Scientist: The target is an acetyltransferase (GNAT) domain-containing protein from Neptunomonas: MSSDVDYHIQPILPEQRPQLAQFYKRNQYKGKVKATDRSWIMTDINGQIVGAARLCQQAGFTLLRGVWIDKTLRGQGRGSQLLRYLNATGVLTNSYCFPYLHLESFYRRQGFVQVSLVPASLQPVLARYNRCDEQVLLMSLVS

The starting minibinder has 79 residues: GLPISMEEAERIAREAVRLAPDNADDAFEQFIGLLKEALGESADAEVDEETQREMEELFRRFLARALRAHDEELARENQ

In silico complex, binder last:
């Protein structure tokens, strides 16, 4: 198991955007990165991008999306490392995410809380994920 | 309706959850992209509003089952 010190997290530099696109493609990420998104990358000791996350603007809200880890590193805590970094820098303040119900305690430890009065513009987004049973929460990090 | 079997739609939902274990928003994006590829389109192809609604209904229909299947796989791997 690798150590947290073997990985570096930083805001992306403009010249690194092609490498980010290649990372997402080889890791089967199907989402589209928009020019208005704010992206962070995780690099290994060789400088290769092995993880990423971004904050996206939608319907007047900031959404945490695209938390993606290289397929050879999944299950080793790299996603948690990335989220802890973002939380520590303060960029997640007033952001929203849609975690699965069983991950509620993980996001709560990072400071997120469930949003019980769902904003009108986010109600259809949340309804997209929940049919009869609540399997997905809307959570926000309050400062 | 979309020209895809319910079995294939469920398989794609399971794959989307496996690829995006952290939240539904990322899994939804994976599901949509994978479903477009299964329909012979590129993952970033634009579709009309009715097709988009049909894809969303399939995700909503299979998400709970895909989550249960993922949890069962993790339980077997930890034994």
């Amino acid at each position: 198991m690798s150590s947290d010190v073997d990985y570096h997290i930083q805001p992306i530099l403009p010249e690194q955007r092609p490498q980010l696109a290649q990372f997402y493609k080889r890791n089967q990420y199907k989402g589209k990165v928009k020019a208005t998104d704010r992206s962070w990358i995780m690099t290994d000791i060789n400088g290769q991008i092995v993880g990423a996350a971004r904050l996206c603007q939608q319907a007047g809200f900031t959404l945490l999306r695209g938390v993606w880890i290289d397929k050879t590193l999944r299950g080793q805590g790299r996603g948690s490392q990335l989220l802890r970094y973002l939380n520590a820098t303060g960029v997640l303040t007033n952001s929203y995410c849609f975690p699965y119900l069983h991950l509620e305690s993980f996001y709560r430890r990072q400071g997120f809380v469930q949003v019980s009065l769902v904003p009108a513009s986010l109600q259809p987004v949340l309804a997209r994920y929940n049919r009869c049973d609540e399997q997905v929460l809307l959570m926000s990090l309050v400062s | 309706g979309l020209p895809i079997s319910m079995e294939e739609a469920e398989r794609i939902a399971r794959e989307a959850v496996r690829l995006a274990p952290d939240n539904a928003d990322d899994a939804f994006e994976q599901f949509i992209g994978l479903l477009k590829e299964a329909l012979g389109e590129s993952a970033d192809a634009e579709v009309d509003e009715e097709t988009q609604r049909e894809m969303e209904e399939l995700f909503r229909r299979f998400l709970a089952r895909a989550l249960r299947a993922h949890d069962e796989e993790l339980a077997r791997e930890n034994q």

Where do they meet?

Colleague: Every structure and outcome here is a prediction, with no binding measurements behind it. The site is mostly target loops, with some strand and helix. It combines aromatic residues, including Trp68, Phe98, Tyr100 and Tyr129, with positively charged Lys30, Arg65 and Arg128. The binder meets them mainly through the end of helix 1, the following loop, and helices 2 and 3.

Scientist: What does p.Gln30Ala/p.Leu34Met do in helix 2?

Colleague: It underperforms the starting design in silico. Binder Gln30 lies against target Tyr29, Lys30 and Trp68 and hydrogen-bonds to the Lys30 backbone, while binder Leu34 touches the same lysine. The mutant cannot be placed reliably. Alanine cannot make that side-chain bond, but either mutation could be responsible.

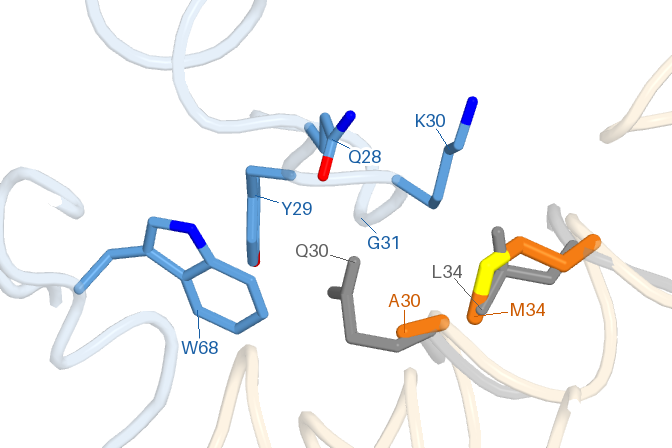
Binder p.Gln30Ala/p.Leu34Met near target Tyr29, Lys30 and Trp68, with old side chains gray, new ones orange and target residues blue. Here and below, any dashes link polar atoms that lie close in one sampled model; some don't hold up in repeat predictions, and the text doesn't count them.

Scientist: And p.Asp22Gly, in the loop before helix 2?

Colleague: This is predicted to strengthen binding and becomes the running best. The aspartate only grazes target Val67, Pro99, Tyr100, Leu103 and Tyr107, whereas the glycine backbone hydrogen-bonds to Tyr107. Removing a charge from these largely nonpolar surroundings may help, as may glycine's freedom to adopt unusual backbone angles.

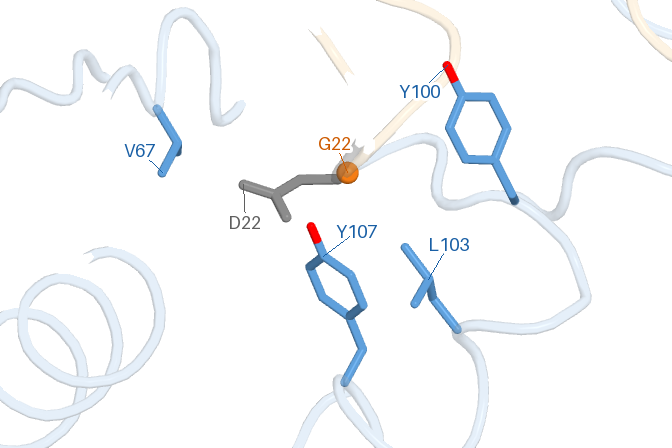
Binder p.Asp22Gly with target Val67, Tyr100, Leu103 and Tyr107.

Scientist: How does p.Phe28Glu fare in helix 2?

Colleague: It underperforms the running best in silico. The phenylalanine rests on target Arg128 and Tyr129. Glutamate keeps the tyrosine contact and adds a hydrogen bond there, but leaves the arginine, as does the packing from binder Glu56. New salt bridges elsewhere apparently do not compensate in this background.

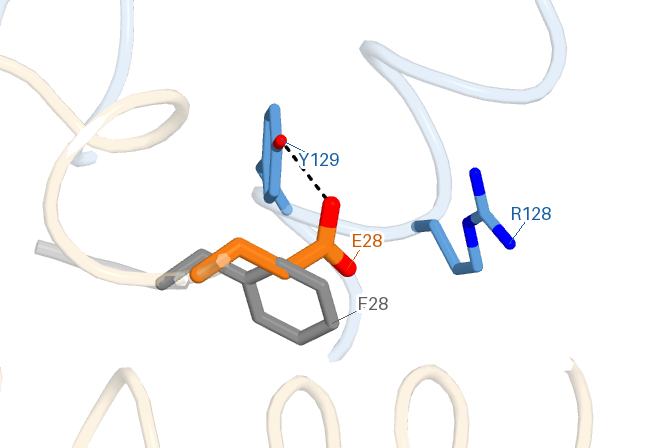
Binder p.Phe28Glu beside target Arg128 and Tyr129.

Scientist: What about p.Glu37Trp, further along that helix?

Colleague: It is predicted to weaken binding greatly. Binder Glu37 forms a salt bridge with target Lys30, which a bulky, neutral tryptophan cannot do. That is a plausible cause, though the mutant has no dependable modelled position to inspect.

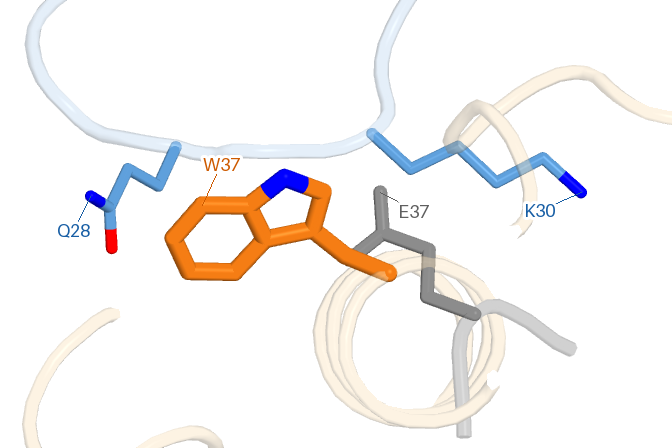
Binder p.Glu37Trp with target Gln28 and Lys30.

Scientist: What happens with p.Gln30Ile?

Colleague: In silico, it underperforms by a wide margin. The glutamine hydrogen-bonds to the backbones of target Gln28 and Lys30. Isoleucine still touches target Tyr29 and Lys30, but loses both bonds and the contact with Trp68. This stretch of target backbone seems to prefer a polar partner.

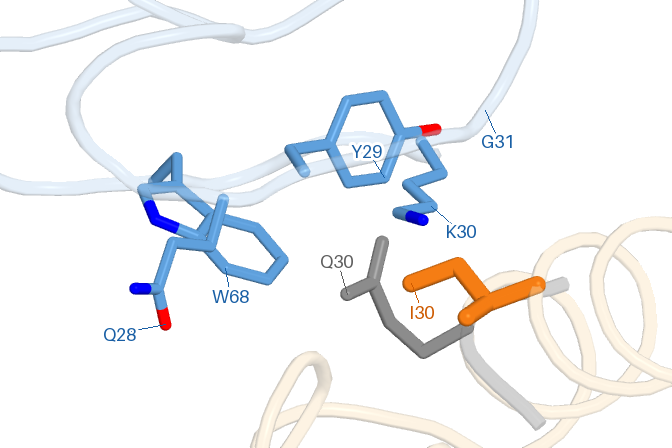
Binder p.Gln30Ile among target Gln28, Tyr29, Lys30 and Trp68.

Scientist: And p.Asp25Gln, near the start of helix 2?

Colleague: It outperforms the running best in silico and is carried forward. The aspartate has a salt bridge to target Arg65 and a hydrogen bond to Tyr129. Glutamine gives those up, but lies against target Arg65, Phe98 and Tyr129 and hydrogen-bonds to Gln58. Binder Asp26 and Arg60 also gain bonds to the target backbone. Reach may matter more than charge here.

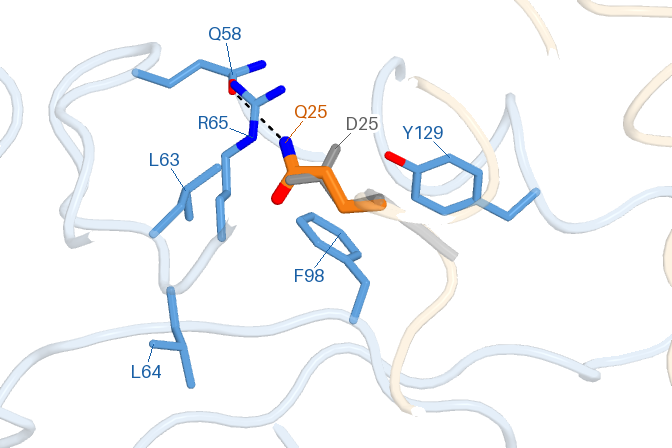
Binder p.Asp25Gln with target Gln58, Arg65, Phe98 and Tyr129.

Scientist: Next door, what does p.Ala24Val do?

Colleague: It is predicted to weaken binding sharply. Binder Ala24 makes a backbone-to-backbone hydrogen bond with target Phe98 and nestles against Tyr100, Tyr129 and Val136. Valine keeps all of this, yet binder Asp26 and Arg60 lose their newly gained bonds. Its branched side chain may nudge the binder out of position.

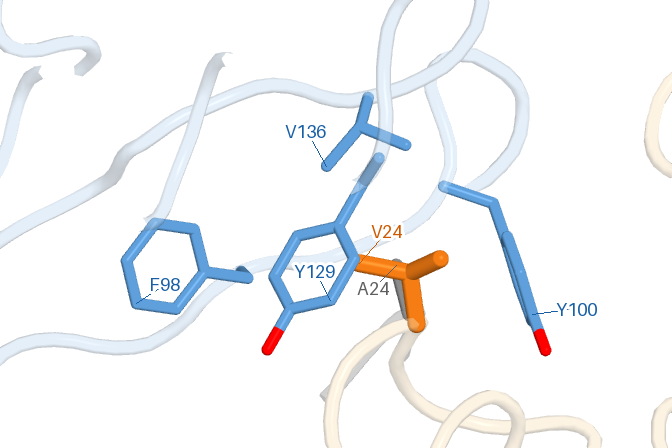
Binder p.Ala24Val among target Phe98, Tyr100, Tyr129 and Val136.

Scientist: How about p.Arg60Gly/p.Asp71Leu, in helix 3?

Colleague: The pair is predicted to strengthen binding greatly, giving a new running best. Binder Arg60 bonds to the target Ala127 backbone and lies along Arg128 through Arg131, a stretch that glycine scarcely reaches. Binder Leu71 settles against target His102, which the aspartate only brushes. Removing a positive charge near two target arginines could help, as could the leucine's packing, but their contributions cannot be separated.

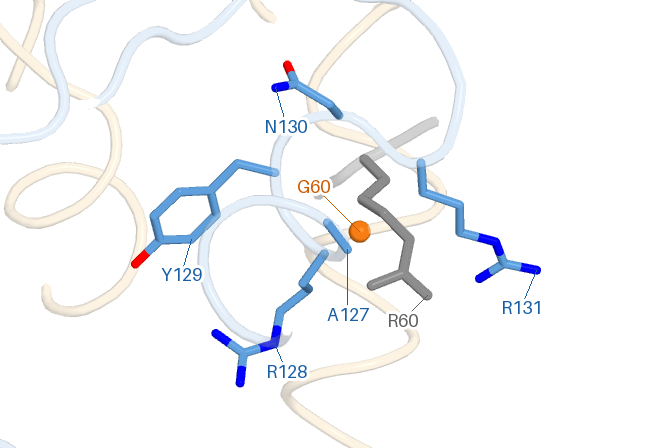
Binder p.Arg60Gly beside target Ala127, Arg128, Tyr129 and Arg131.

Scientist: Back in the loop, what does p.Asn23Phe give?

Colleague: A mutant that underperforms badly in silico. Binder Asn23 hydrogen-bonds through its backbone to target Tyr100, and with phenylalanine no trustworthy arrangement emerges. The ring may crowd the site or reshape the loop, though there are no new contacts to confirm either.

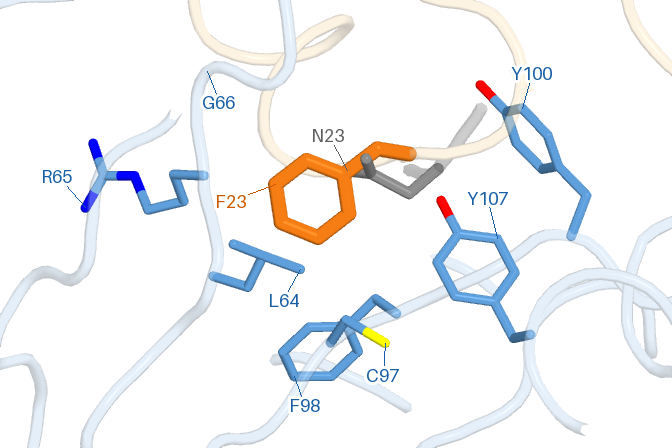
Binder p.Asn23Phe, overlaid on the earlier design's pose, with target Arg65, Phe98, Tyr100 and Tyr107.

Scientist: What about p.Glu29Asp/p.Gln30Asp in helix 2?

Colleague: Predicted binding is essentially unchanged, so the running best stands. Binder Asp29 preserves the glutamate's salt bridge to target Arg65 and hydrogen bond to Tyr29. Binder Asp30 loses the bond to target Gln28, but keeps its packing and the bond to the Lys30 backbone. Together, the shorter polar residues seem to do much the same job.

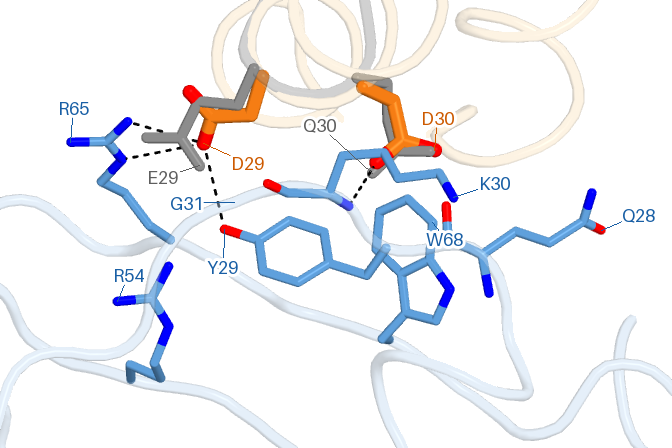
Binder p.Glu29Asp/p.Gln30Asp with target Tyr29, Lys30, Arg65 and Trp68.

Scientist: And p.Phe28Pro/p.Gln30Asp?

Colleague: That combination is predicted to weaken binding severely. Proline loses the phenylalanine's contact with target Arg128, and aspartate loses the glutamine's contacts with target Gln28 and Trp68. The backbone bonds from binder Asn23 and Ala24 also vanish. Proline may distort helix 2, though its effect is not isolated.

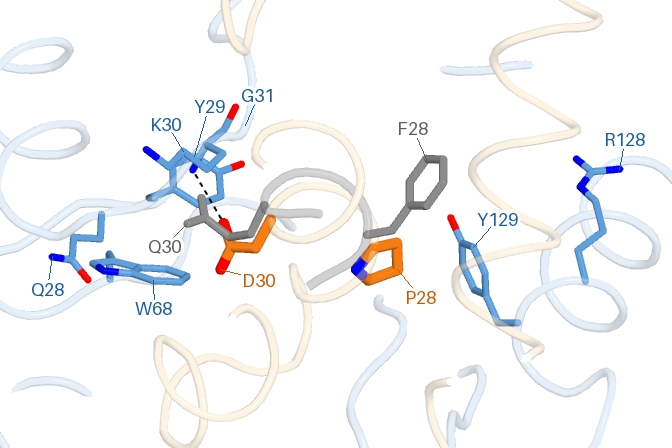
Binder p.Phe28Pro/p.Gln30Asp with target Tyr29, Lys30, Arg128 and Tyr129.

Scientist: What of p.Ala20Phe/p.Gln30Asp, which also alters the loop after helix 1?

Colleague: It underperforms heavily in silico. Binder Ala20 touches target Trp68, and phenylalanine adds Tyr29. Meanwhile binder Asp30 retains only target Lys30 among the glutamine's partners. The ring may compete for the same space, but the two mutations cannot be disentangled.

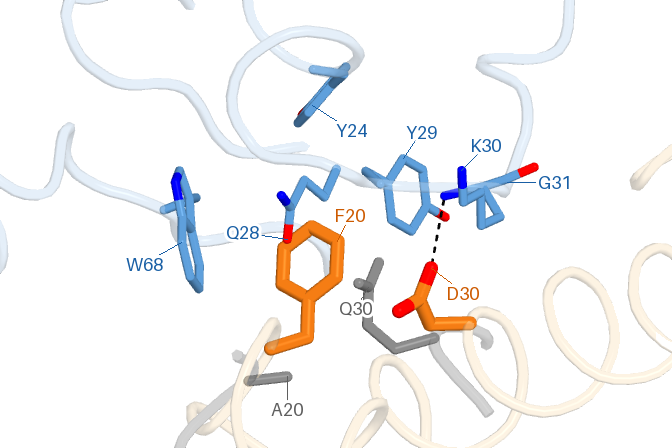
Binder p.Ala20Phe/p.Gln30Asp near target Tyr29, Lys30 and Trp68.

Scientist: How does p.Ala24Trp/p.Gly33Ile do, both in helix 2?

Colleague: Binding is predicted to weaken greatly. Tryptophan keeps the alanine's contacts and adds packing against target Phe98, Tyr100 and Val125, while isoleucine rests on target Lys30, which glycine hardly meets. However, binder Gly22, Gln25 and Gln30 each lose a hydrogen bond. As with valine, bulk at position 24 may disturb its neighbours, although Ile33 could contribute.

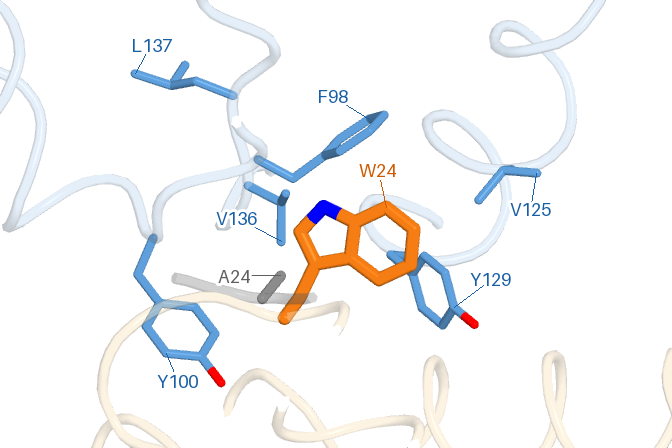
Binder p.Ala24Trp among target Phe98, Tyr100, Val125, Tyr129 and Val136.

Scientist: What does p.Leu34Phe do?

Colleague: It comes out about level in silico and is not kept. Leucine and phenylalanine both lean on target Lys30, so the ring appears to offer nothing extra.

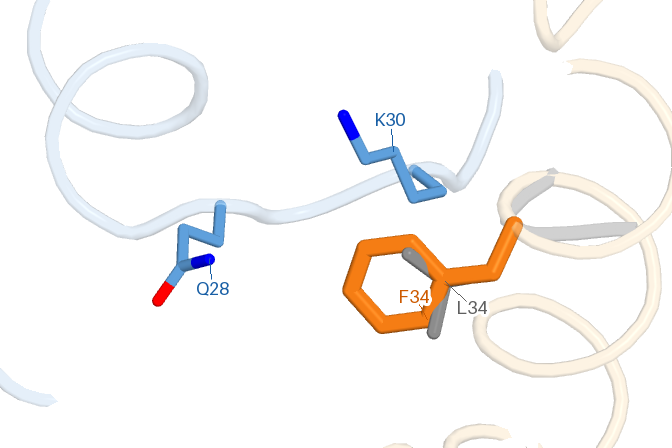
Binder p.Leu34Phe beside target Gln28 and Lys30.

Scientist: And p.Leu34Ile/p.Leu71Ile?

Colleague: This mutant underperforms in silico. Binder position 34 still touches target Lys30, and position 71 target His102, so the direct contacts do not explain it. Elsewhere, binder Glu37 loses packing on target Lys30, and binder Glu57 a backbone bond to target Arg131. Isoleucine branches closer to the backbone and may suit these helices less well.

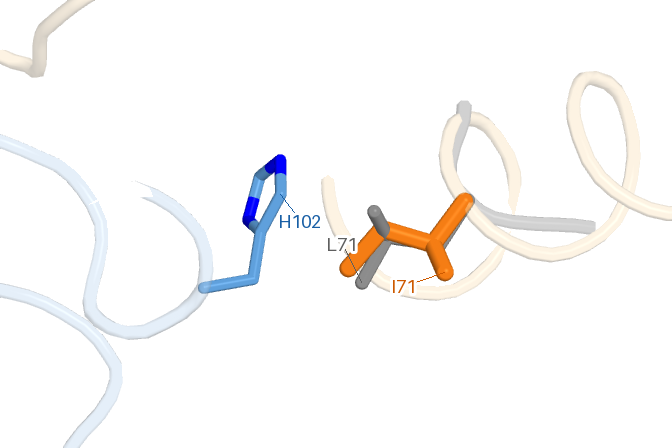
Binder p.Leu71Ile beside target His102.

Scientist: What about p.Phe28Glu/p.Leu67Ile, across helices 2 and 3?

Colleague: It is predicted to strengthen binding and becomes the running best. Binder Glu28 replaces the ring's packing on target Arg128 with a salt bridge, and both touches and hydrogen-bonds to Tyr129. Binder Ile67 keeps the leucine's contact with target Tyr100 but leaves Gln135. The earlier p.Phe28Glu mutant lacks that salt bridge, which may explain the contrast. Since binder positions 25, 60 and 71 also differ between them, Ile67 cannot take the credit alone.

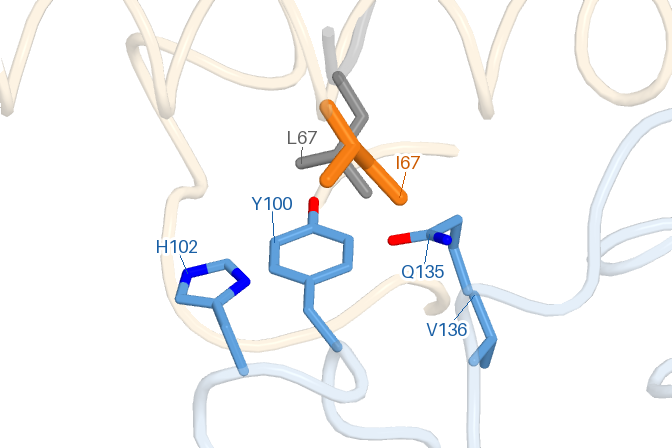
Binder p.Leu67Ile with target Tyr100, His102, Gln135 and Val136.

Scientist: And p.Gln30Thr/p.Leu63Met, in the same two helices?

Colleague: It is predicted to weaken binding. Threonine loses both of the glutamine's bonds to the target backbone and only skims Lys30 and Trp68. Methionine keeps the leucine's contact with target Tyr129 and adds Tyr100 and Val136. Threonine may be too short, though neither mutation is isolated.

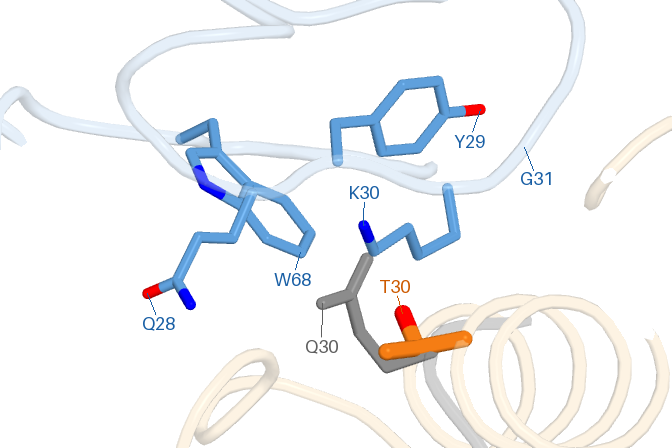
Binder p.Gln30Thr with target Gln28, Tyr29, Lys30 and Trp68.

Scientist: Which design is best overall?

Colleague: The one carrying p.Asp22Gly/p.Asp25Gln/p.Phe28Glu/p.Arg60Gly/p.Leu67Ile/p.Asp71Leu. It far outperforms the start in silico, and its interface is predicted with confidence. Its sequence is: GLPISMEEAERIAREAVRLAPGNAQDAEEQFIGLLKEALGESADAEVDEETQREMEELFGRFLARAIRAHLEELARENQ

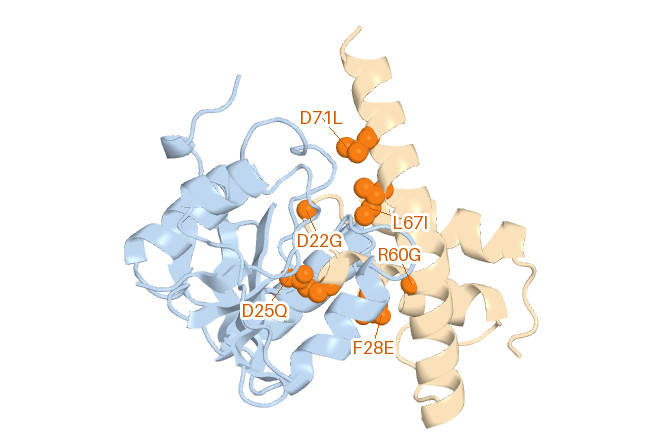
The whole final complex, with the target pale blue, the binder pale orange and side chains that differ from the start as orange spheres.

Scientist: So what does this target want from a binder?

Colleague: The predictions favor a close backbone fit where the binder's loop enters helix 2. There, binder Gly22, Asn23 and Ala24 hydrogen-bond to target Tyr107, Tyr100 and Phe98 respectively, and small side chains seem to allow that approach. Binder Gln25, Asp26 and Gln30 then supply polar groups that reach the target's backbone. Acidic binder residues at 29 and 37 pair with target Arg65 and Lys30, while glutamate at 28 pairs with target Arg128 only in a suitable background.

On helix 3, they favor hydrophobic side chains: binder Phe59 and Leu63 against target Tyr129, Ile67 against target Tyr100, and Leu71 against target His102, that leucine arriving together with glycine at 60. Binder position 34 accepts leucine or phenylalanine.

They argue against bulk at binder positions 23 and 24, tryptophan at 37 and isoleucine at 30. Phenylalanine at 20, proline at 28 and alanine or threonine at 30 are also suspect, though seen only in paired mutations. Across this site, added packing is generally not predicted to pay when it comes at the cost of the surrounding hydrogen bonds.